User: What surface does this minibinder cover on its target, a DUF4279 domain-containing protein?

Target: MYFDKMAVYCEDDGIAVDIILSCFGSQKISVVYLESEECDEKMKTDINFIISHQIELLHLIEQATASYIDKVYKKKLDKLTLIKIYLFPDVEYQYGFLFDWLGDIEHGIGVKIKNLKVEDIGGAEIAFL

Starting binder: RRRRRRRRRREELEELVSESDLEEIERRADLYRDYIKQKYAGQGLSSKKLKRAIRVERELLIRALLEQFLREKEEERQ

The two are predicted to dock like this:
Amino acid sequence: MYFDKMAVYCEDDGIAVDIILSCFGSQKISVVYLESEECDEKMKTDINFIISHQIELLHLIEQATASYIDKVYKKKLDKLTLIKIYLFPDVEYQYGFLFDWLGDIEHGIGVKIKNLKVEDIGGAEIAFL
Amino acid sequence: RRRRRRRRRREELEELVSESDLEEIERRADLYRDYIKQKYAGQGLSSKKLKRAIRVERELLIRALLEQFLREKEEERQ
């Protein structure tokens, strides 16, 4: 239903759609289906899952990013902007979230979610590798 | 063939800075590219994953520089 109304477009790393995840903000963000030329059922399922669980995802991500920024940068979390979400065609229930953060903009912050748990957090590459 | 593309947030920011600012931003991004290549050199990434990493990190830096330039112009203003 959500997905049926969205236009799929090409981008350098695969195909993408723009969505609004209201829990993360009011701006549209790109959801990139990596290394793919066609939308399939897995892409649709991944997007619907993220939308359906966005409150849980926000809670997990805020907790992990706050801890990470405190530990690595010795700063309070002030503002994270979700930029992109990466979907992995070959892995079930795994999603990468890429954030822009003013404290270290050169690297970004990546959060890898698997099975509704934070699997990894670190620089931007965590979101898309 | 026509594809409807949504306007990118980066393109909106680029309209707000001068051409000389864009040239400086791209120059800094190019220097960052060498750093990123070096960062990933020892990790055994496939060529495809390395190109992805360079592309995404370059985009992040350009977005950050655009925001920084706009913020600095606003603070300088008055």

Model: It covers a hydrophobic patch formed by the target's Leu34, Ile83, Leu98, Phe128 and Leu129, alongside the acidic Asp12, Asp13, Glu35, Asp100 and Glu125. The binder's third helix makes most of the contact. All structures and outcomes here are computed predictions, with nothing measured in a lab.

User: Each step mutates the running best binder, initially this one. What do Lys39 to Phe and Arg52 to Met do?

Model: Predicted binding is about the same, so neither is kept. On the third helix, Met52 lies against the target's Asp13, Leu34 and Phe128 as arginine does, but gives up the salt bridge to Glu35 and the hydrogen bond to Phe128's backbone. Binder Lys49 picks up that salt bridge, which may compensate. Position 39, on the second helix, only grazes target Glu125 either way.

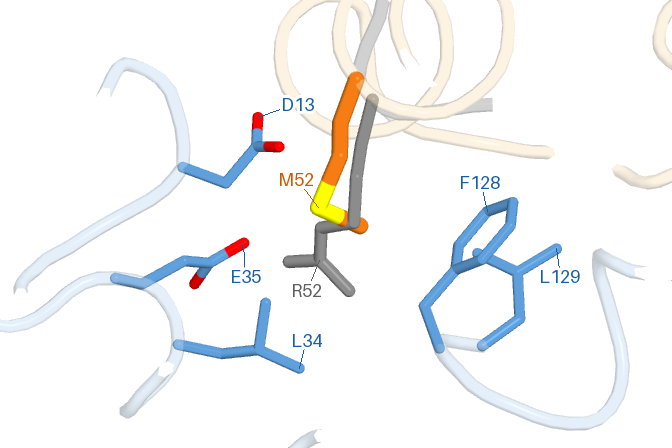
Arg52 to Met, with the old side chain gray, the new one orange, and target residues including Leu34, Glu35 and Phe128 blue. The close-ups each come from a single predicted structure, whose polar contacts are dashed; the text goes by what most predictions agree on, which may be fewer bonds.

User: What about Arg3 to Ile with Arg52 to Pro?

Model: The pair underperforms in silico and is dropped. The variant cannot be placed reliably, so its contacts are unknown. Proline probably disrupts the third helix while removing a well-connected arginine, whereas Arg3, in the opening loop, only brushes target Cys10.

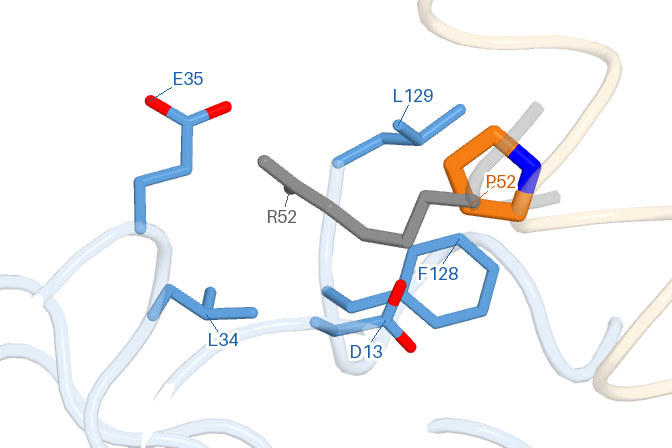
Arg52 to Pro beside the target's Asp13, Leu34, Glu35 and Phe128.

User: And Arg5 to Gln with Ala53 to Gln?

Model: The predicted effect is negative, and the starting design stays. Ala53 rests against target Phe128, where glutamine may be too bulky, while the loop residue Arg5 hardly reaches target Tyr9 and Cys10. With no dependable pose for the variant, that explanation is tentative.

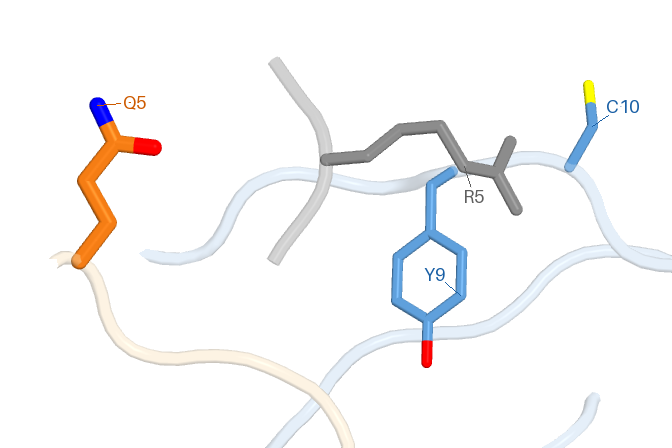
Arg5 to Gln, laid onto the earlier design's pose, near target Tyr9 and Cys10.

User: How do Tyr35 to Arg and Glu57 to Tyr fare?

Model: Predicted affinity rises, and this becomes the running best. Glu57, on the third helix, holds a negative charge near target Glu125. Tyrosine removes that charge, packs against the target's Glu106, His107, Ala124 and Phe128, and hydrogen-bonds to Glu125 and the backbone of Ala124 and Glu125. On the second helix, Arg35 forms a salt bridge to target Glu106, where Tyr35 has no lasting contact. Binder Leu60 and Leu61 also settle against target Asp100 and Ile105, respectively. Both mutations plausibly suit this acidic surface, and their shares cannot be separated.

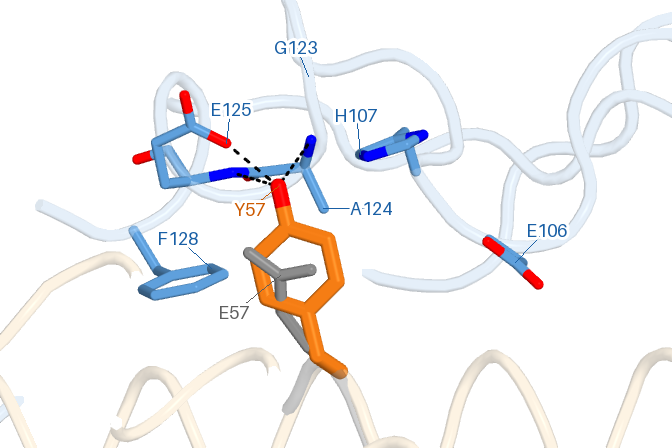
Glu57 to Tyr among the target's Glu106, His107, Ala124, Glu125 and Phe128.

User: What follows from Ala64 to Gly and Glu67 to Lys?

Model: Predicted binding is far stronger, and both join the running best. Further along the third helix, Lys67 forms a salt bridge with target Asp100, replacing a glutamate with no steady partner. Gly64 loses most of alanine's packing on target Ile105, while binder Leu65 gains contact there and Leu60 reaches target His107. The charge reversal is an appealing explanation, but glycine might also let the helix sit closer.

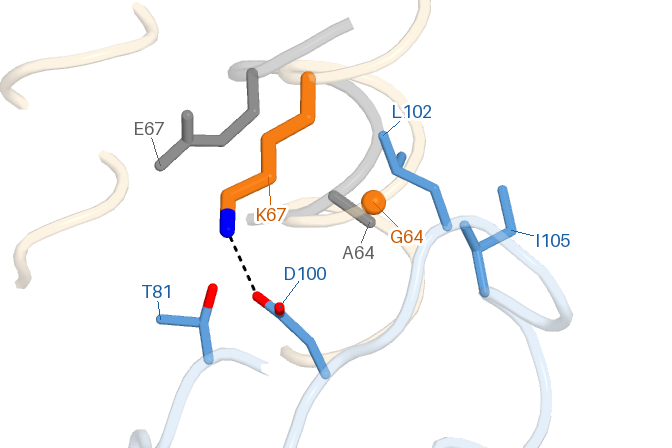
Glu67 to Lys and Ala64 to Gly with target Thr81, Asp100, Leu102 and Ile105.

User: What happens with Tyr40 to Trp and Arg52 to Met?

Model: The predicted effect is neutral, so the running best stands. On the second helix, Trp40 trades a hydrogen bond to target Glu125 for packing. Met52 again loses arginine's polar bonds but stays against the target's Asp13, Leu34 and Phe128, adding Tyr86. This suggests that a long, flexible chain supplies much of what the site needs.

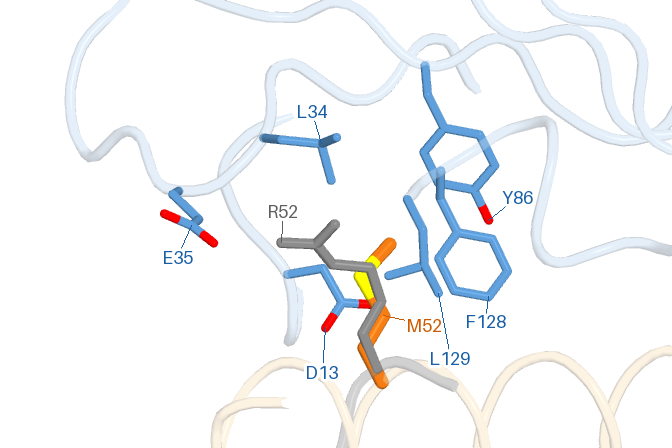
Arg52 to Met near the target's Asp13, Leu34, Tyr86 and Phe128.

User: And Arg9 to Gln with Arg63 to Leu?

Model: Predicted affinity holds level, and neither is adopted. Leu63, on the third helix, keeps the packing on target Ile83 but loses a salt bridge to Asp100, perhaps tolerable because binder Lys67 also pairs with that acid. On the first helix, Gln9 exchanges a faint touch on target Lys28 for a hydrogen bond to Gln27.

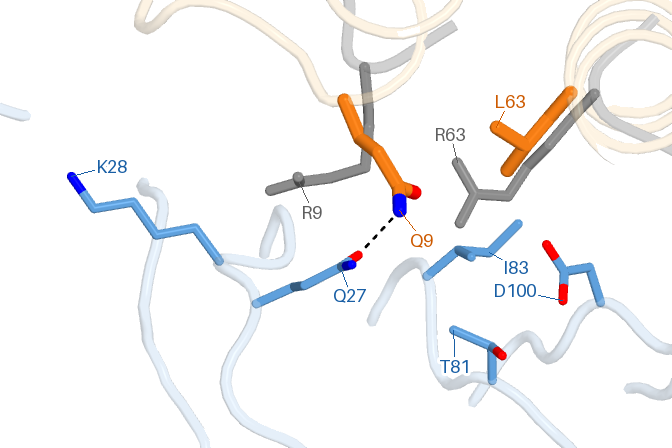
Arg63 to Leu and Arg9 to Gln with target Gln27, Lys28, Ile83 and Asp100.

User: What about Leu61 to Phe and Gln68 to Asn?

Model: They roughly match the running best in silico and are set aside. Phe61 covers the same target residues as leucine, Ile105 and Glu106, so the ring seems to add little. The shorter Asn68 largely withdraws from target Ile105.

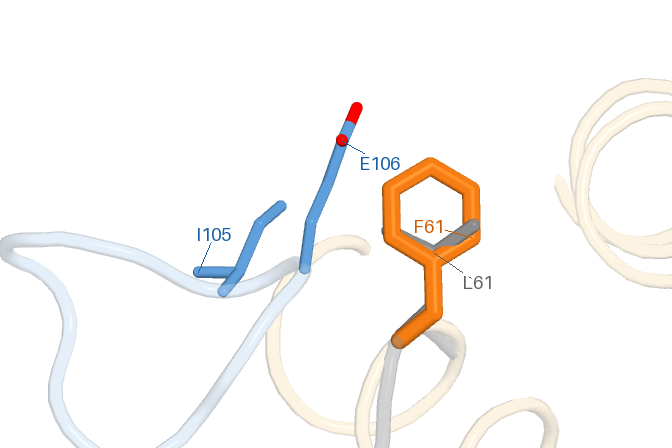
Leu61 to Phe beside target Ile105 and Glu106.

User: How does the step with Arg6 to Lys and Arg52 to Trp go?

Model: Predicted binding is weaker, so it is discarded. Trp52 touches the target's Asp13 and Leu34 but loses Glu35 and Phe128, and binder Arg55 loses its salt bridge to target Asp13. A rigid ring may be unable to follow arginine's path. Lys6, in the opening loop, gains contact with target Tyr9.

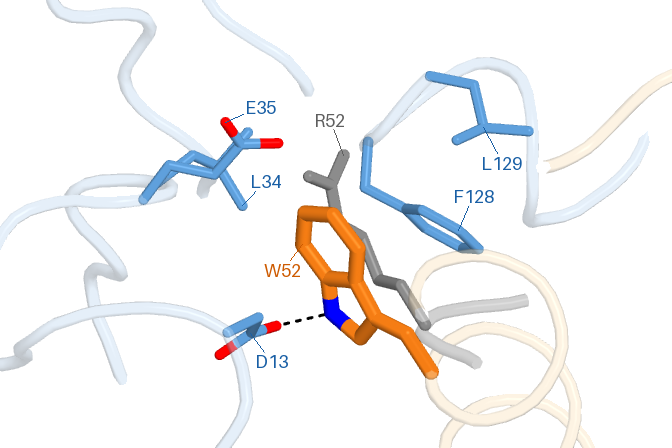
Arg52 to Trp with the target's Asp13, Leu34, Glu35 and Phe128.

User: And Leu60 to Val with Gln68 to Leu?

Model: There is little predicted change, and neither carries forward. Val60 packs against target Leu98 in place of Asp100 and His107, while Leu68 keeps target Ile105 and adds Leu102. This stretch of helix appears to accept alternative hydrophobic packing.

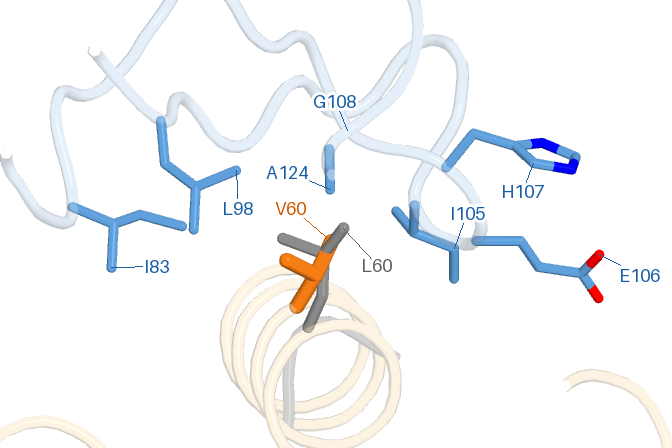
Leu60 to Val near target Ile83, Leu98 and His107.

User: What do Lys49 to Glu and Tyr57 to Arg do?

Model: Predicted binding is comparable, leaving the running best in place. Arg57 retains target His107 and hydrogen-bonds to Glu106's backbone, but lacks tyrosine's contacts with Ala124, Glu125 and Phe128. A positive charge among acids may offset that loss, hinting that removing Glu57 matters in the earlier gain. Position 49 leans on target Leu129 with either charge.

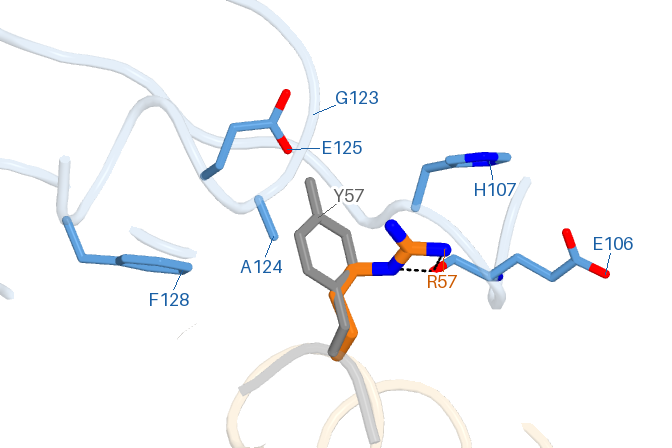
Tyr57 to Arg among target Glu106, His107, Ala124 and Glu125.

User: What about Arg52 to Ala with Arg63 to Leu?

Model: Predicted affinity falls, and both are dropped. Ala52 scarcely reaches the target's Asp13 and Phe128 and leaves Leu34 and Glu35 altogether. Leu63 packs against target Ile83 and Asp100 without the salt bridge. Since Leu63 is tolerated in an earlier pair, shortening residue 52 is the likelier cause.

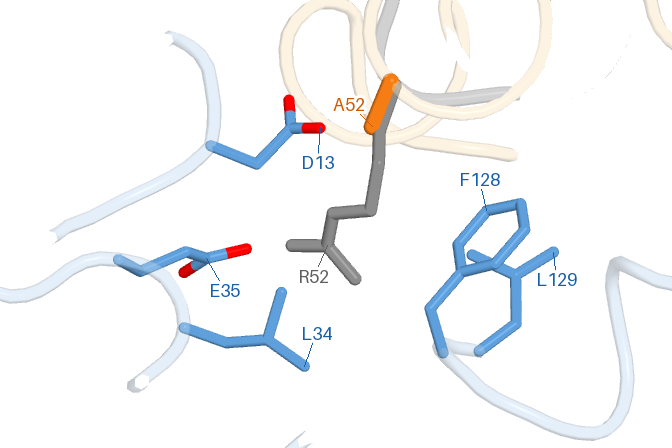
Arg52 to Ala with target Asp13, Leu34, Glu35 and Phe128.

User: And Lys48 to Arg with Arg52 to Glu?

Model: This variant underperforms in silico and is not kept. Glu52 gains a salt bridge to target Lys84 and a hydrogen bond to Tyr86, but loses Leu34 and Glu35. Arg48, early in the third helix, also leaves target Glu35, moving to Asp12 and Asp13. An added acid in this acidic region may cost more than the new bonds return.

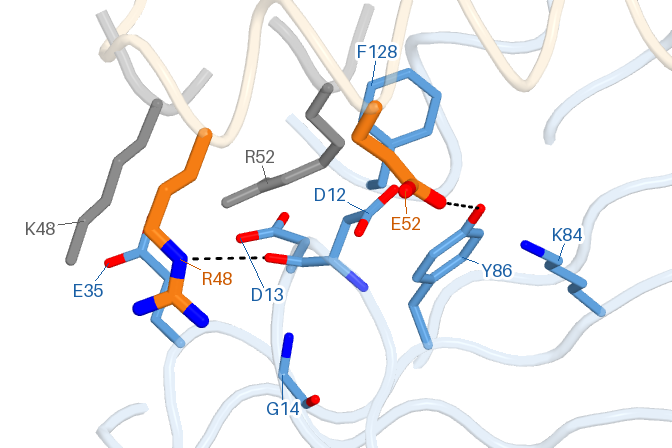
Arg52 to Glu and Lys48 to Arg with target Asp12, Asp13, Glu35, Lys84 and Tyr86.

User: How do Arg9 to Gln and Leu60 to Val behave together?

Model: Their predicted effect is neutral, so nothing changes. Gln9 again hydrogen-bonds to target Gln27, and Val60 again swaps target Asp100 and His107 for Leu98, consistent with their earlier pairings.

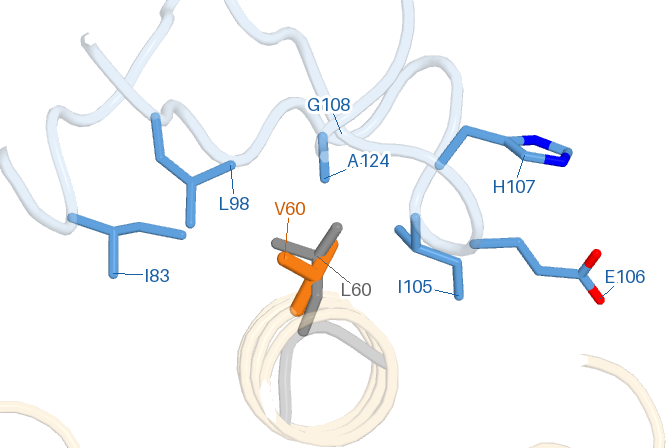
Leu60 to Val beside the target's Leu98, Ile105 and His107.

User: What about Arg6 to Lys with Arg52 to Ala?

Model: Weaker binding is predicted, and the running best stays. Position 6 has no stable target contact before or after, while Ala52 again gives up nearly all of arginine's contacts. That points to position 52 as the probable source of the loss.

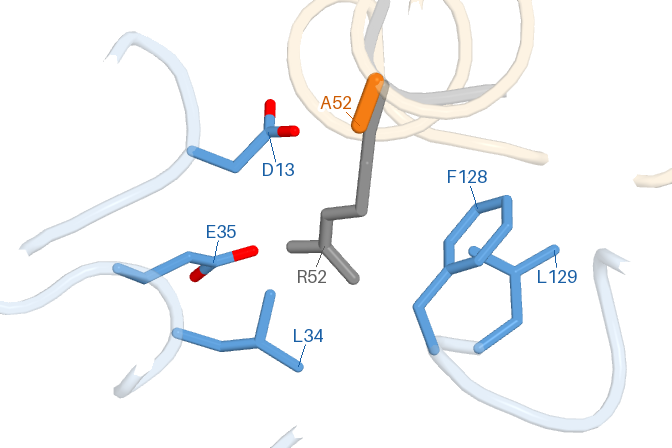
Arg52 to Ala near target Leu34, Glu35, Phe128 and Leu129.

User: And Arg6 to Met with Arg63 to Leu?

Model: Predicted affinity is essentially unchanged, and neither is retained. Met6 finds target Lys84, and Leu63 holds target Ile83 without bridging to Asp100. That salt bridge again looks dispensable.

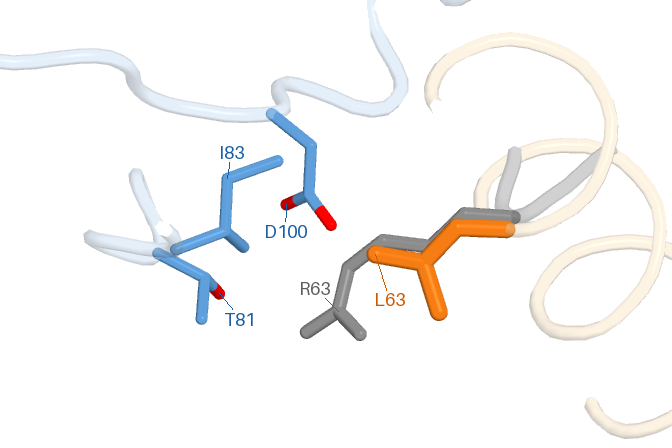
Arg63 to Leu with target Thr81, Ile83 and Asp100.

User: What comes of Arg6 to Leu and Arg52 to Gln?

Model: The predicted effect is negative, so both are discarded. Leu6 finds no steady partner. Gln52 keeps the target's Asp13 and Phe128 but loses Leu34 and arginine's polar bonds. Methionine also lacks those bonds yet is tolerated, so reaching both Leu34 and Phe128 may be what counts.

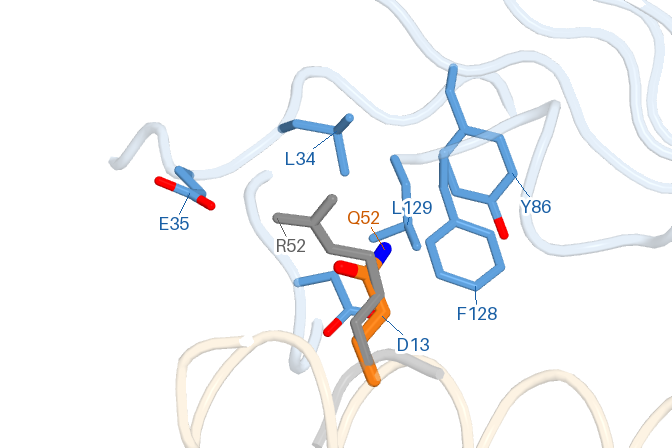
Arg52 to Gln among target Asp13, Leu34, Glu35 and Phe128.

User: How about Arg5 to Asn and Leu61 to Ile?

Model: The pair performs about equally in silico and is not adopted. Ile61 keeps target Glu106 but lets go of Ile105, which binder Leu65 and Gln68 still cover. Asn5 merely skims target Tyr9 and Cys10, where arginine makes no lasting contact.

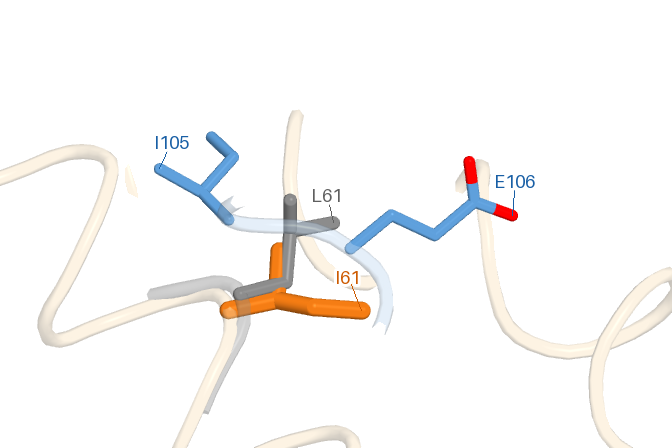
Leu61 to Ile beside target Ile105 and Glu106.

User: Which design is best overall?

Model: It is the one carrying Tyr35 to Arg, Glu57 to Tyr, Ala64 to Gly and Glu67 to Lys. Its predicted binding is far stronger than the starting design's, and its interface is modelled with confidence.

Final binder: RRRRRRRRRREELEELVSESDLEEIERRADLYRDRIKQKYAGQGLSSKKLKRAIRVYRELLIRGLLKQFLREKEEERQ

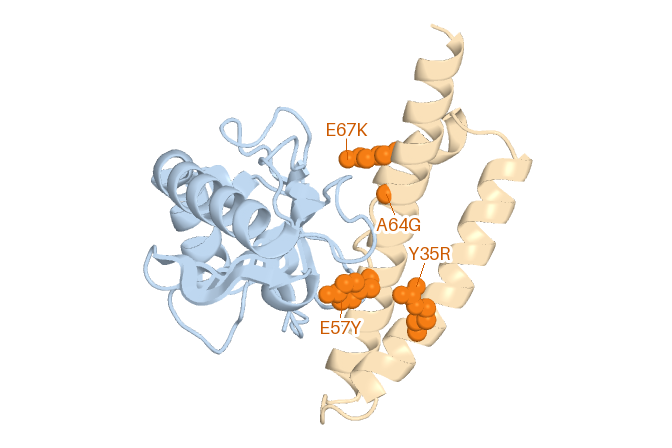
The whole final complex, with the target pale blue, the binder pale orange, and side chains that differ from the start as orange spheres.

User: What does this target want from a binder?

Model: The predictions favor a helix that covers the hydrophobic patch, with positive charges facing the nearby acids: binder Arg35 at target Glu106, Arg55 at target Asp12 and Asp13, and Lys67 at target Asp100. Binder position 52 appears to need a long, flexible side chain, arginine or methionine, spanning target Leu34 and Phe128. Position 57 does well with tyrosine, which both packs and hydrogen-bonds, and tolerates arginine. Positions 60, 61, 63 and 68 accept the hydrophobic alternatives tried, and the best design has small residues at 53 and 64.

The predictions argue against acids at binder positions 57 and 67, against proline, alanine, tryptophan, glutamate or glutamine at 52, and tentatively against bulk at 53. Because every step pairs mutations, these single-position preferences remain inferences.